Designing an antibody against a clostridial aspartate dehydrogenase

The target is aspartate dehydrogenase from Clostridia, possibly just one domain of it. The binder is an antibody Fv. All structures here are models of the pair, and all outcomes are predictions drawn from them, not measurements.

Target sequence: MAFFKKVPAVSYDPATQEPAVRRSICTGEMTVGFIDRRTGQFHDLRRVDGPKELEEFRKSVGGAEIKTIY

Starting design: VH: EVQLQQSGPELVKPGASVKISCKTSGYTSTNYDMYWVKQSLGKSLEWIGGNDYGTGRVTYKQFFKGKATLTVDKSSSTAYMELRSLTSEDSAVYYCARVEPYDEDIREFWGQGTSVTVSS VL: DIVMTQSQKFMSTSVGDRVSVTCKSSQNVEDGVAWYQQKPGQSPKALIYSASTRFSGVPDHFTGSGSGTDFTLTISNVQSADLAEYFCQQAPWGQVTFGGGTKLEIK

Predicted structure:
């Protein structure tokens, strides 16, 4: 029996959390995470340094729309 | 209205240092996000470095590490860039830019530029 | 490092024309491109961010398009006040890089 490597899923509640990527105009850094829908506060998960890492986050949230914030 | 006022022109000798100031006036948020740009005569814009409110970091383009030091004095709403060990290749106009979140939009403001001339 | 290339250094056009300024990145930058206008003797002014979103107060005859590696700033119904140099800029992936600029002349 072979084990298939899978992309780690991030557990989140779509009713209270919105997937997002924060872009820094000043430094070019990009950070993925979640916006608390009630407070509007961004809670970072990790920095992403390329398109592959961003796509990994996109898959980990089930292909949900990712909002860009600054 | 938000305005960025930079310190005046600098004429300096090789090996010297300069410290350029960039003061913000008008209403702004408490997020103090700035970046600095070099423009040599007749040439493109070069990003020197910037700070980011969200990460708390100052990041530099590799070439400018050791050349430039970026600081912010929030109490006076003034950002500074110090350039050290100046050579003729450092002669340029230097701009500060401030990024300001506003509701679901962003604003970007630029200083008027500071001319630095390095001559023997 | 990510390189932003504006292959046309100079462009000439006439009032009322439509002109497109192009920019190519050496790597995929998603939609993380901004466009800047610099009129002679002035500091840069931000026009477009996220490839196609105009900054507040920017006239709607400036249009940004593209994603990935190929980006375009289109100026429709060109006006004499559009005499300027135009720069693209990328900001994703921990780097900020400007293109070499395109000087737009109005006949």
């Amino acid at each position: 029996m072979a084990f298939f490597k899978k992309v780690p899923a991030v557990s989140y509640d779509p009713a209270t959390q919105e997937p997002a990527v924060r872009r820094s105009i000043c430094t070019g850094e990009m950070t993925v995470g979640f916006i608390d829908r009630r407070t509007g506060q961004f809670h970072d998960l990790r920095r992403v340094d390329g398109p592959k890492e961003l796509e990994e986050f996109r898959k980990s949230v089930g292909g949900a729309e990712i909002k860009t914030i600054y | 209205e938000v305005q960025l006022q930079q310190s005046g022109p600098e004429l300096v000798k090789p090996g010297a240092s300069v410290k350029i100031s960039c003061k913000t006036s008008g209403y702004t948020s408490t997020n103090y996000d700035m970046y600095w740009v070099k423009q040599s005569l007749g040439k493109s814009l070069e990003w020197i470095g910037g700070n980011d409110y969200g990460t708390g970091r100052v990041t530099y383009k590799q070439f400018f590490k050791g050349k430039a030091t970026l600081t912010v004095d929030k109490s006076s709403s003034t950002a500074y860039m110090e350039l050290r060990s100046l050579t003729s290749e450092d002669s340029a106009v230097y701009y500060c830019a401030r990024v300001e979140p506003y509701d679901e939009d962003i604003r970007e403001f630029w200083g008027q530029g500071t001319s630095v001339t390095v001559s023997s | 490092d990510i390189v932003m290339t504006q292959s046309q250094k100079f462009m000439s056009t006439s009032v009322g024309d439509r002109v497109s300024v192009t920019c190519k990145s050496s790597q995929n930058v998603e939609d993380g491109v901004a466009w800047y206008q610099q009129k002679p003797g002035q500091s840069p002014k931000a026009l477009i961010y996220s490839a196609s979103t105009r900054f507040s107060g920017v006239p709607d005859h400036f249009t940004g398009s593209g994603s990935g590696t190929d980006f375009t700033l289109t100026i429709s119904n060109v006006q004499s006040a559009d005499l300027a140099e135009y720069f693209c800029q990328q900001a994703p992936w921990g780097q900020v890089t400007f293109g070499g600029g395109t000087k737009l002349e109005i006949k």

The site centers on R22 through T31, where strands flank a loop of I25, C26 and T27. Alongside lie R47 through G50, the helical P51 and L54, and Y70. Antibody residues carry H: or L: for heavy or light chain, each numbered sequentially; unprefixed residues are the target's.

What does H:T59S/L:N28L/L:S50R do? In the starting design, H:T59 rests against T27, L:N28 touches P51, and L:S50 hydrogen-bonds to Y70. The variant ranks far lower and cannot be placed reliably. An arginine near R23 might be repelled, but any of the substitutions could be responsible.

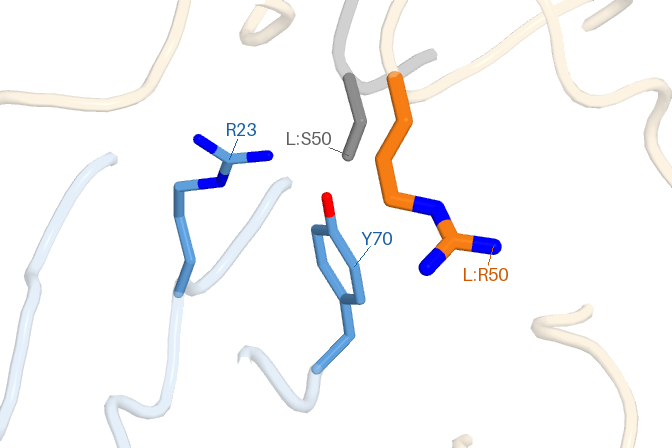
L:S50R with R23 and Y70; close-ups show the old side chain in gray, the new in orange and target residues in blue. Throughout, dashed lines are the polar contacts of just the one model drawn; a bond that most other predictions lack is treated as absent in the text.

How does H:V99I/L:D31N/L:G94P fare? H:V99 lies against I25 and C26, L:D31 forms a salt bridge with R23, and L:G94 shares a backbone hydrogen bond with G28. Predicted binding is much weaker, with no dependable pose. Asparagine lacks the bridge's charge and proline has no backbone NH, so either may contribute.

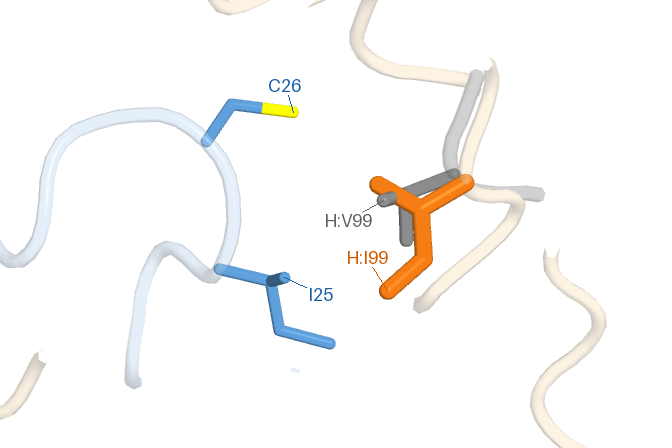
H:V99I laid onto the earlier pose, with I25 and C26.

What about L:N28Y/L:S50I/L:A91G? Besides the residues contacting P51 and Y70, this step changes L:A91, which grazes S24, G28 and E29. It is far inferior by the score, and its placement is uncertain. Isoleucine cannot keep serine's hydrogen bond, though that loss is not tested alone.

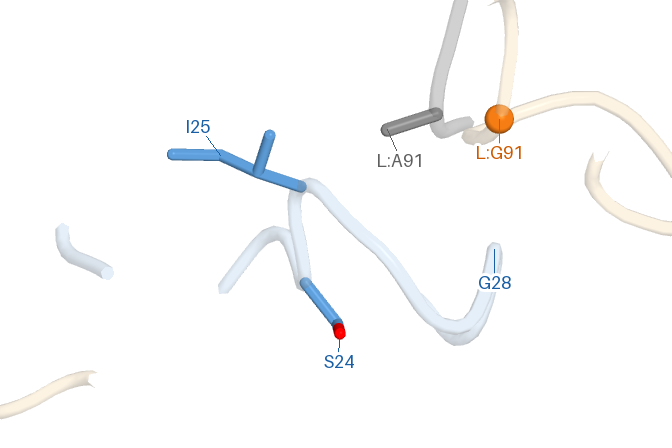
L:A91G with S24, I25 and G28.

What comes of H:Y35R/L:G32L/L:A91T? H:Y35 sits against C26, while L:G32 brushes R23 and L:A91 skirts the central loop. The combination is computed to be unfavorable, and no clear pose emerges. Added charge beside C26 or crowding near R23 could explain it.

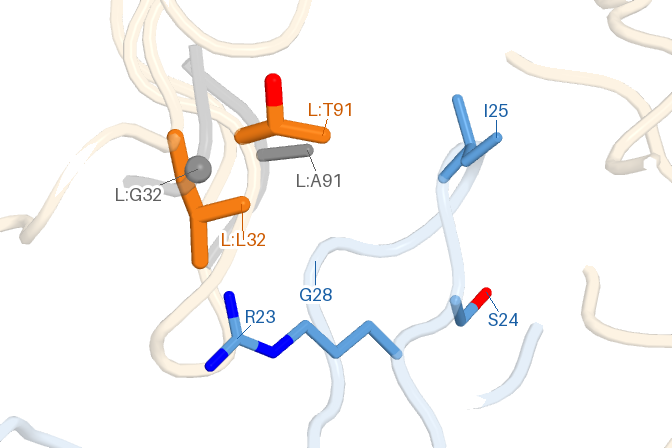
L:A91T and L:G32L with R23, S24, I25 and G28.

Where does H:D33E/H:R57K/L:Q95N land? H:R57 bridges to E29, close to the like-charged R47. H:D33 lightly touches R22 and C26, as L:Q95 does T27 and G28. The variant ranks far lower, without a trustworthy pose. Each substitution preserves chemical character, which suggests that reach and shape matter somewhere among them.

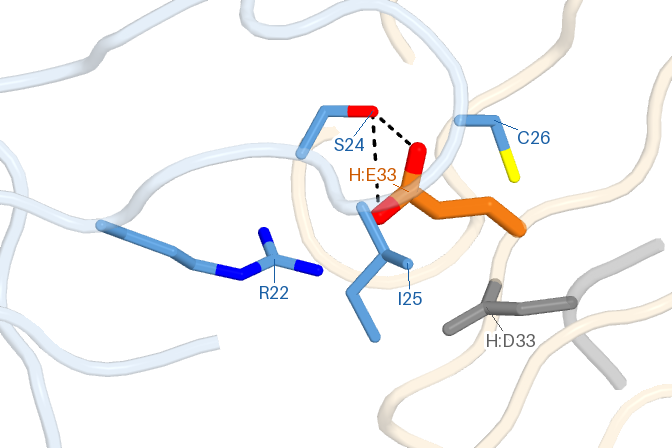
H:D33E with R22, S24, I25 and C26.

What does L:E30L do alone? The glutamate, in the first light-chain loop, only skims R23, P51, L54 and R58. The design is predicted to bind more weakly, and its pose is unresolved, so no contacts explain the drop. The starting design remains the best so far.

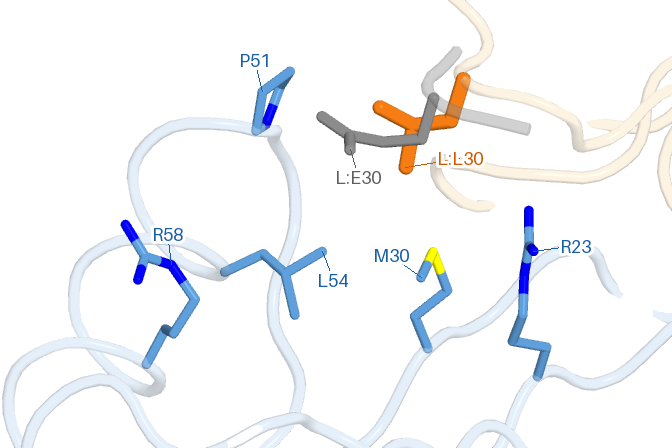
L:E30L with R23, M30, P51, L54 and R58.

And the same substitution within H:M34N/H:D52N/L:E30L? H:M34 grazes C26. H:D52 forms a salt bridge with R22 and a hydrogen bond with S24, but sits near the negative E29. This variant ranks higher and becomes the best design so far. H:N52 gives up those partners to hydrogen-bond with E29, H:N34 stays peripheral, and L:L30 settles against M30. L:A91 gains contact with I25, which H:V99 loses, and a backbone bond to G28. Relieving repulsion with E29 may help the leucine find its place, though the heavy-chain substitutions are not tested separately.

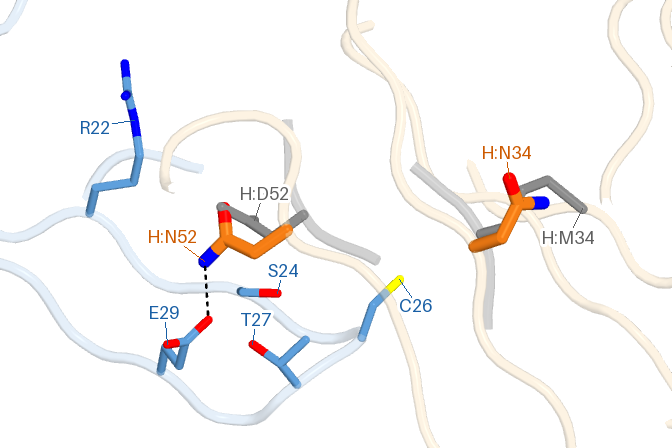
H:D52N and H:M34N with R22, S24, C26, T27 and E29.

What follows from H:Y35E/H:E108M/L:W93S on this new base? H:Y35 contacts C26, and H:E108 brushes I25. L:W93 covers M30, D49, G50 and P51, with its backbone bonded to G28. The result is far inferior by the score and has no reliable pose. Losing the aromatic rings, especially the broad tryptophan, is a plausible cause.

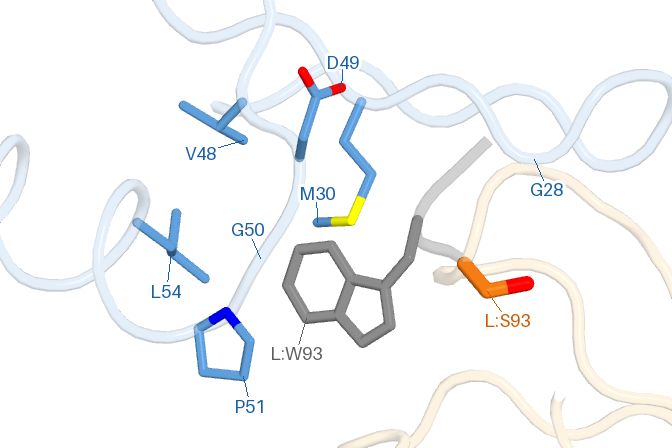
L:W93S laid onto the earlier pose, with G28, M30, V48 through P51, and L54.

What happens with H:N51G? The asparagine has only marginal contact with C26 and T27. The design is predicted to bind far more weakly, and its position is uncertain. The contacts do not explain this; glycine may loosen the second heavy-chain loop.

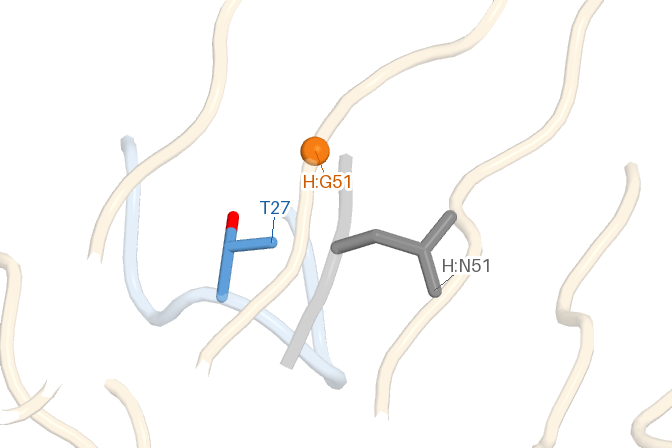
H:N51G with T27.

What if L:L30E restores the original glutamate? The leucine it replaces lies against M30. The reversal is computed to be strongly unfavorable. Glutamate loses that contact and merely brushes P51 and L54. With H:N34 and H:N52 present, a nonpolar side chain appears to suit this patch, although it did not help the starting design.

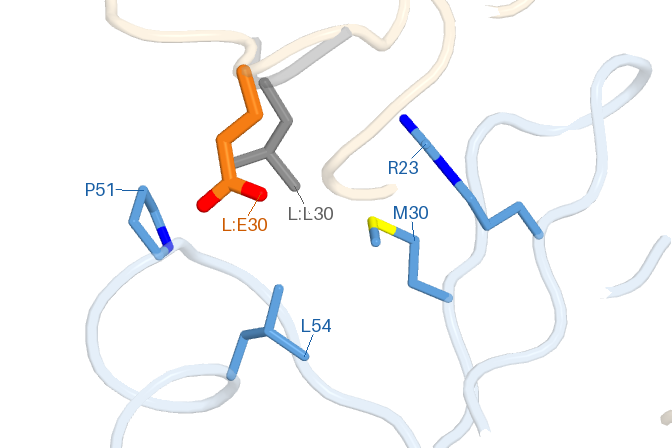
L:L30E with R23, M30, P51 and L54.

How does H:G54H compare? The glycine, in the second heavy-chain loop, hardly reaches R22. The variant is superior by the score and is carried forward. Histidine both lies against R22 and hydrogen-bonds to it, probably making use of an arginine that lost its salt bridge when H:D52 was replaced.

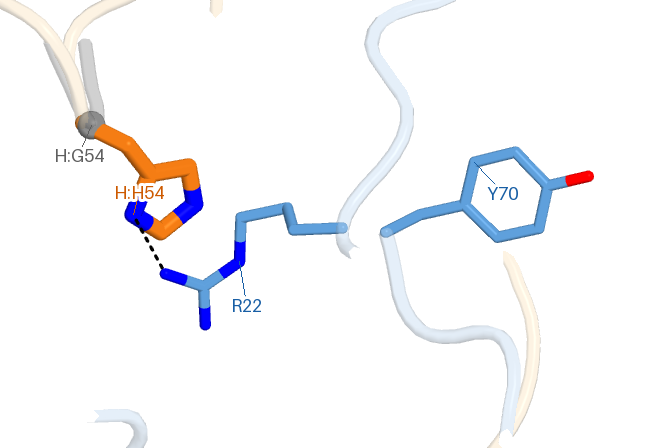
H:G54H with R22 and Y70.

What does H:P101I change? This proline in the third heavy-chain loop has no steady target contact. The ranking is about level, so the substitution is not kept. Isoleucine reaches Y70, while contact with I25 passes from L:A91 to H:V99. The added contact seems to bring no net benefit.

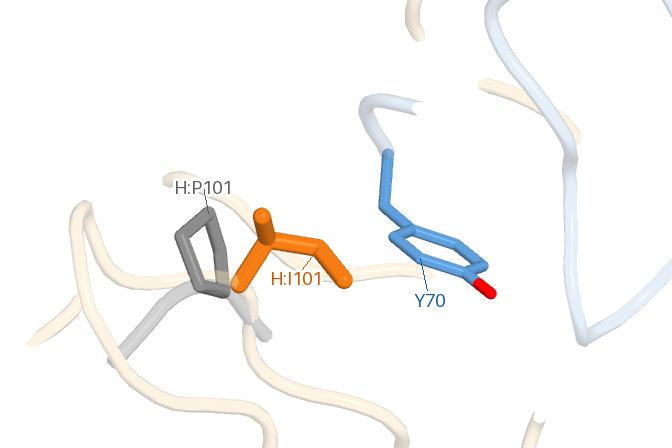
H:P101I with Y70.

What is the effect of H:N34M/H:N52D/L:L30D? H:N34 grazes C26, H:N52 bonds to E29, and L:L30 now touches both M30 and L54. The variant ranks far lower and cannot be positioned with confidence. Returning an acid beside E29 and putting another on the nonpolar patch could both hurt, consistent with the earlier steps.

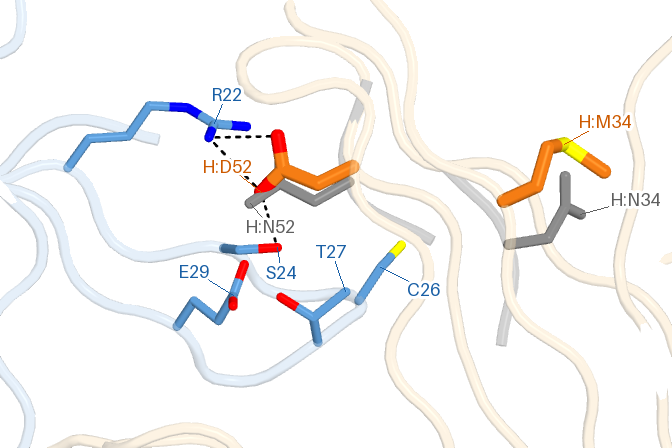
H:N52D and H:N34M with R22, S24, C26, T27 and E29.

How does L:P92K turn out? The proline, in the third light-chain loop, rests on M30. Predicted binding is weaker. Lysine touches M30 and R23, bringing positive charges together. L:S50 and the L:A91 backbone gain hydrogen bonds to R23, but the H:T55 bond to E29 disappears, as do the contacts of H:W47 with T27 and L:L30 with M30. Repulsion and bulk may outweigh the gains.

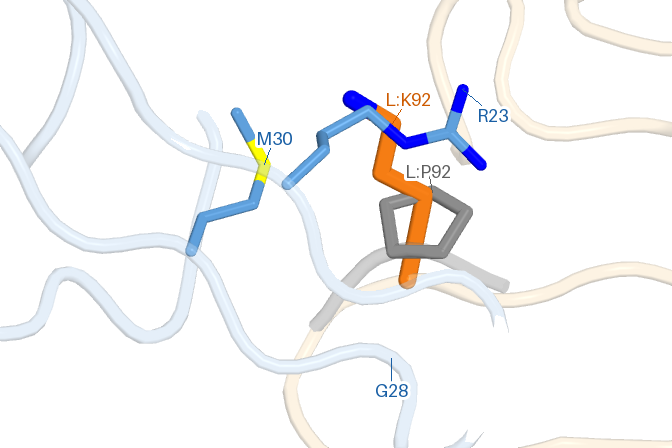
L:P92K with R23, G28 and M30.

What about H:I106W/L:G32W/L:G94S? H:I106 lies against I25 and Y70, L:G32 skims R23, and L:G94 bonds to the G28 backbone. The step is computed to be strongly unfavorable. H:W106 and L:S94 keep their predecessors' contacts, and L:W32 presses against R23, G28 and M30. However, L:L30 loses M30, and L:A91 loses I25 and its bond to G28. The tryptophan at L:32 may displace its neighbors, though it is not tested alone.

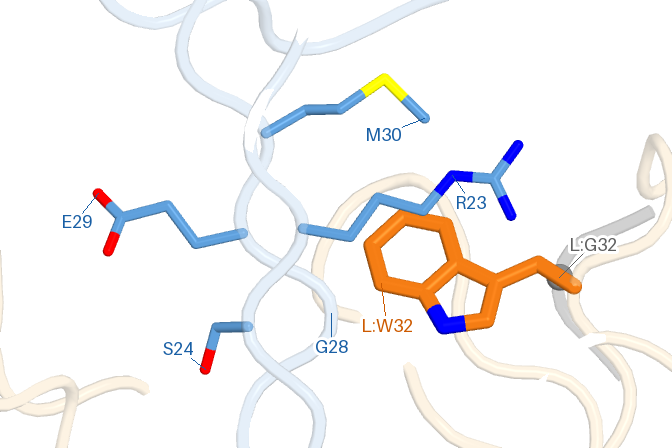
L:G32W with R23, S24, G28, E29 and M30.

What does L:P92A do? It replaces the same proline that rests on M30. The design is predicted to bind more tightly and becomes the best so far. Alanine only brushes R23, G28 and M30, but the backbones of L:V29 and L:A91 now hydrogen-bond to R23. L:S50 trades its bond to Y70 for a nonpolar contact, while H:W47 loses T27 and L:L30 loses M30. Replacing proline may let the backbone engage R23, with alanine avoiding lysine's charge and bulk.

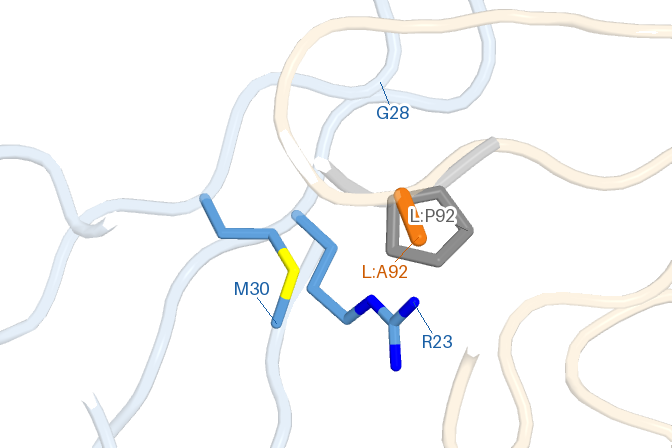
L:P92A with R23, G28 and M30.

The best design overall carries H:M34N/H:D52N/H:G54H/L:E30L/L:P92A. It ranks far higher than the start, and its interface is modeled with confidence.

Final design: VH: EVQLQQSGPELVKPGASVKISCKTSGYTSTNYDNYWVKQSLGKSLEWIGGNNYHTGRVTYKQFFKGKATLTVDKSSSTAYMELRSLTSEDSAVYYCARVEPYDEDIREFWGQGTSVTVSS VL: DIVMTQSQKFMSTSVGDRVSVTCKSSQNVLDGVAWYQQKPGQSPKALIYSASTRFSGVPDHFTGSGSGTDFTLTISNVQSADLAEYFCQQAAWGQVTFGGGTKLEIK

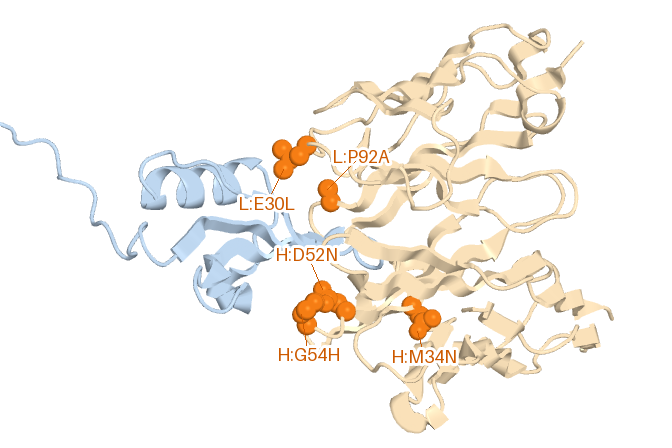
The final complex, with the target in pale blue, the binder in pale orange and side chains that differ from the start as orange spheres.

What, then, does this target want? The predictions favor a close fit around its central loop: aromatic H:Y35 and compact H:V99 against C26, H:W47 bonded to the C26 backbone, H:T59 and L:V96 against T27, and H:I106 and L:A91 against I25. L:W93 and L:G94 bond to the G28 backbone, and the tryptophan spans the surface from M30 to L54. Most of these roles are inferred from contacts and combined substitutions.

Around that core, the predictions favor neutral, polar H:N52 and positive H:R57 facing E29, histidine at H:54 for R22, and acidic L:D31 for R23. Single substitutions support that histidine, a small uncharged residue at L:92, and leucine at L:30 near L54, the last only alongside the heavy-chain changes. They argue against glycine at H:51, glutamate at L:30 in that setting, and lysine beside R23. Bulk at L:32 and an acid at H:52 also look best avoided, and extra contact with Y70 does not by itself improve predicted binding.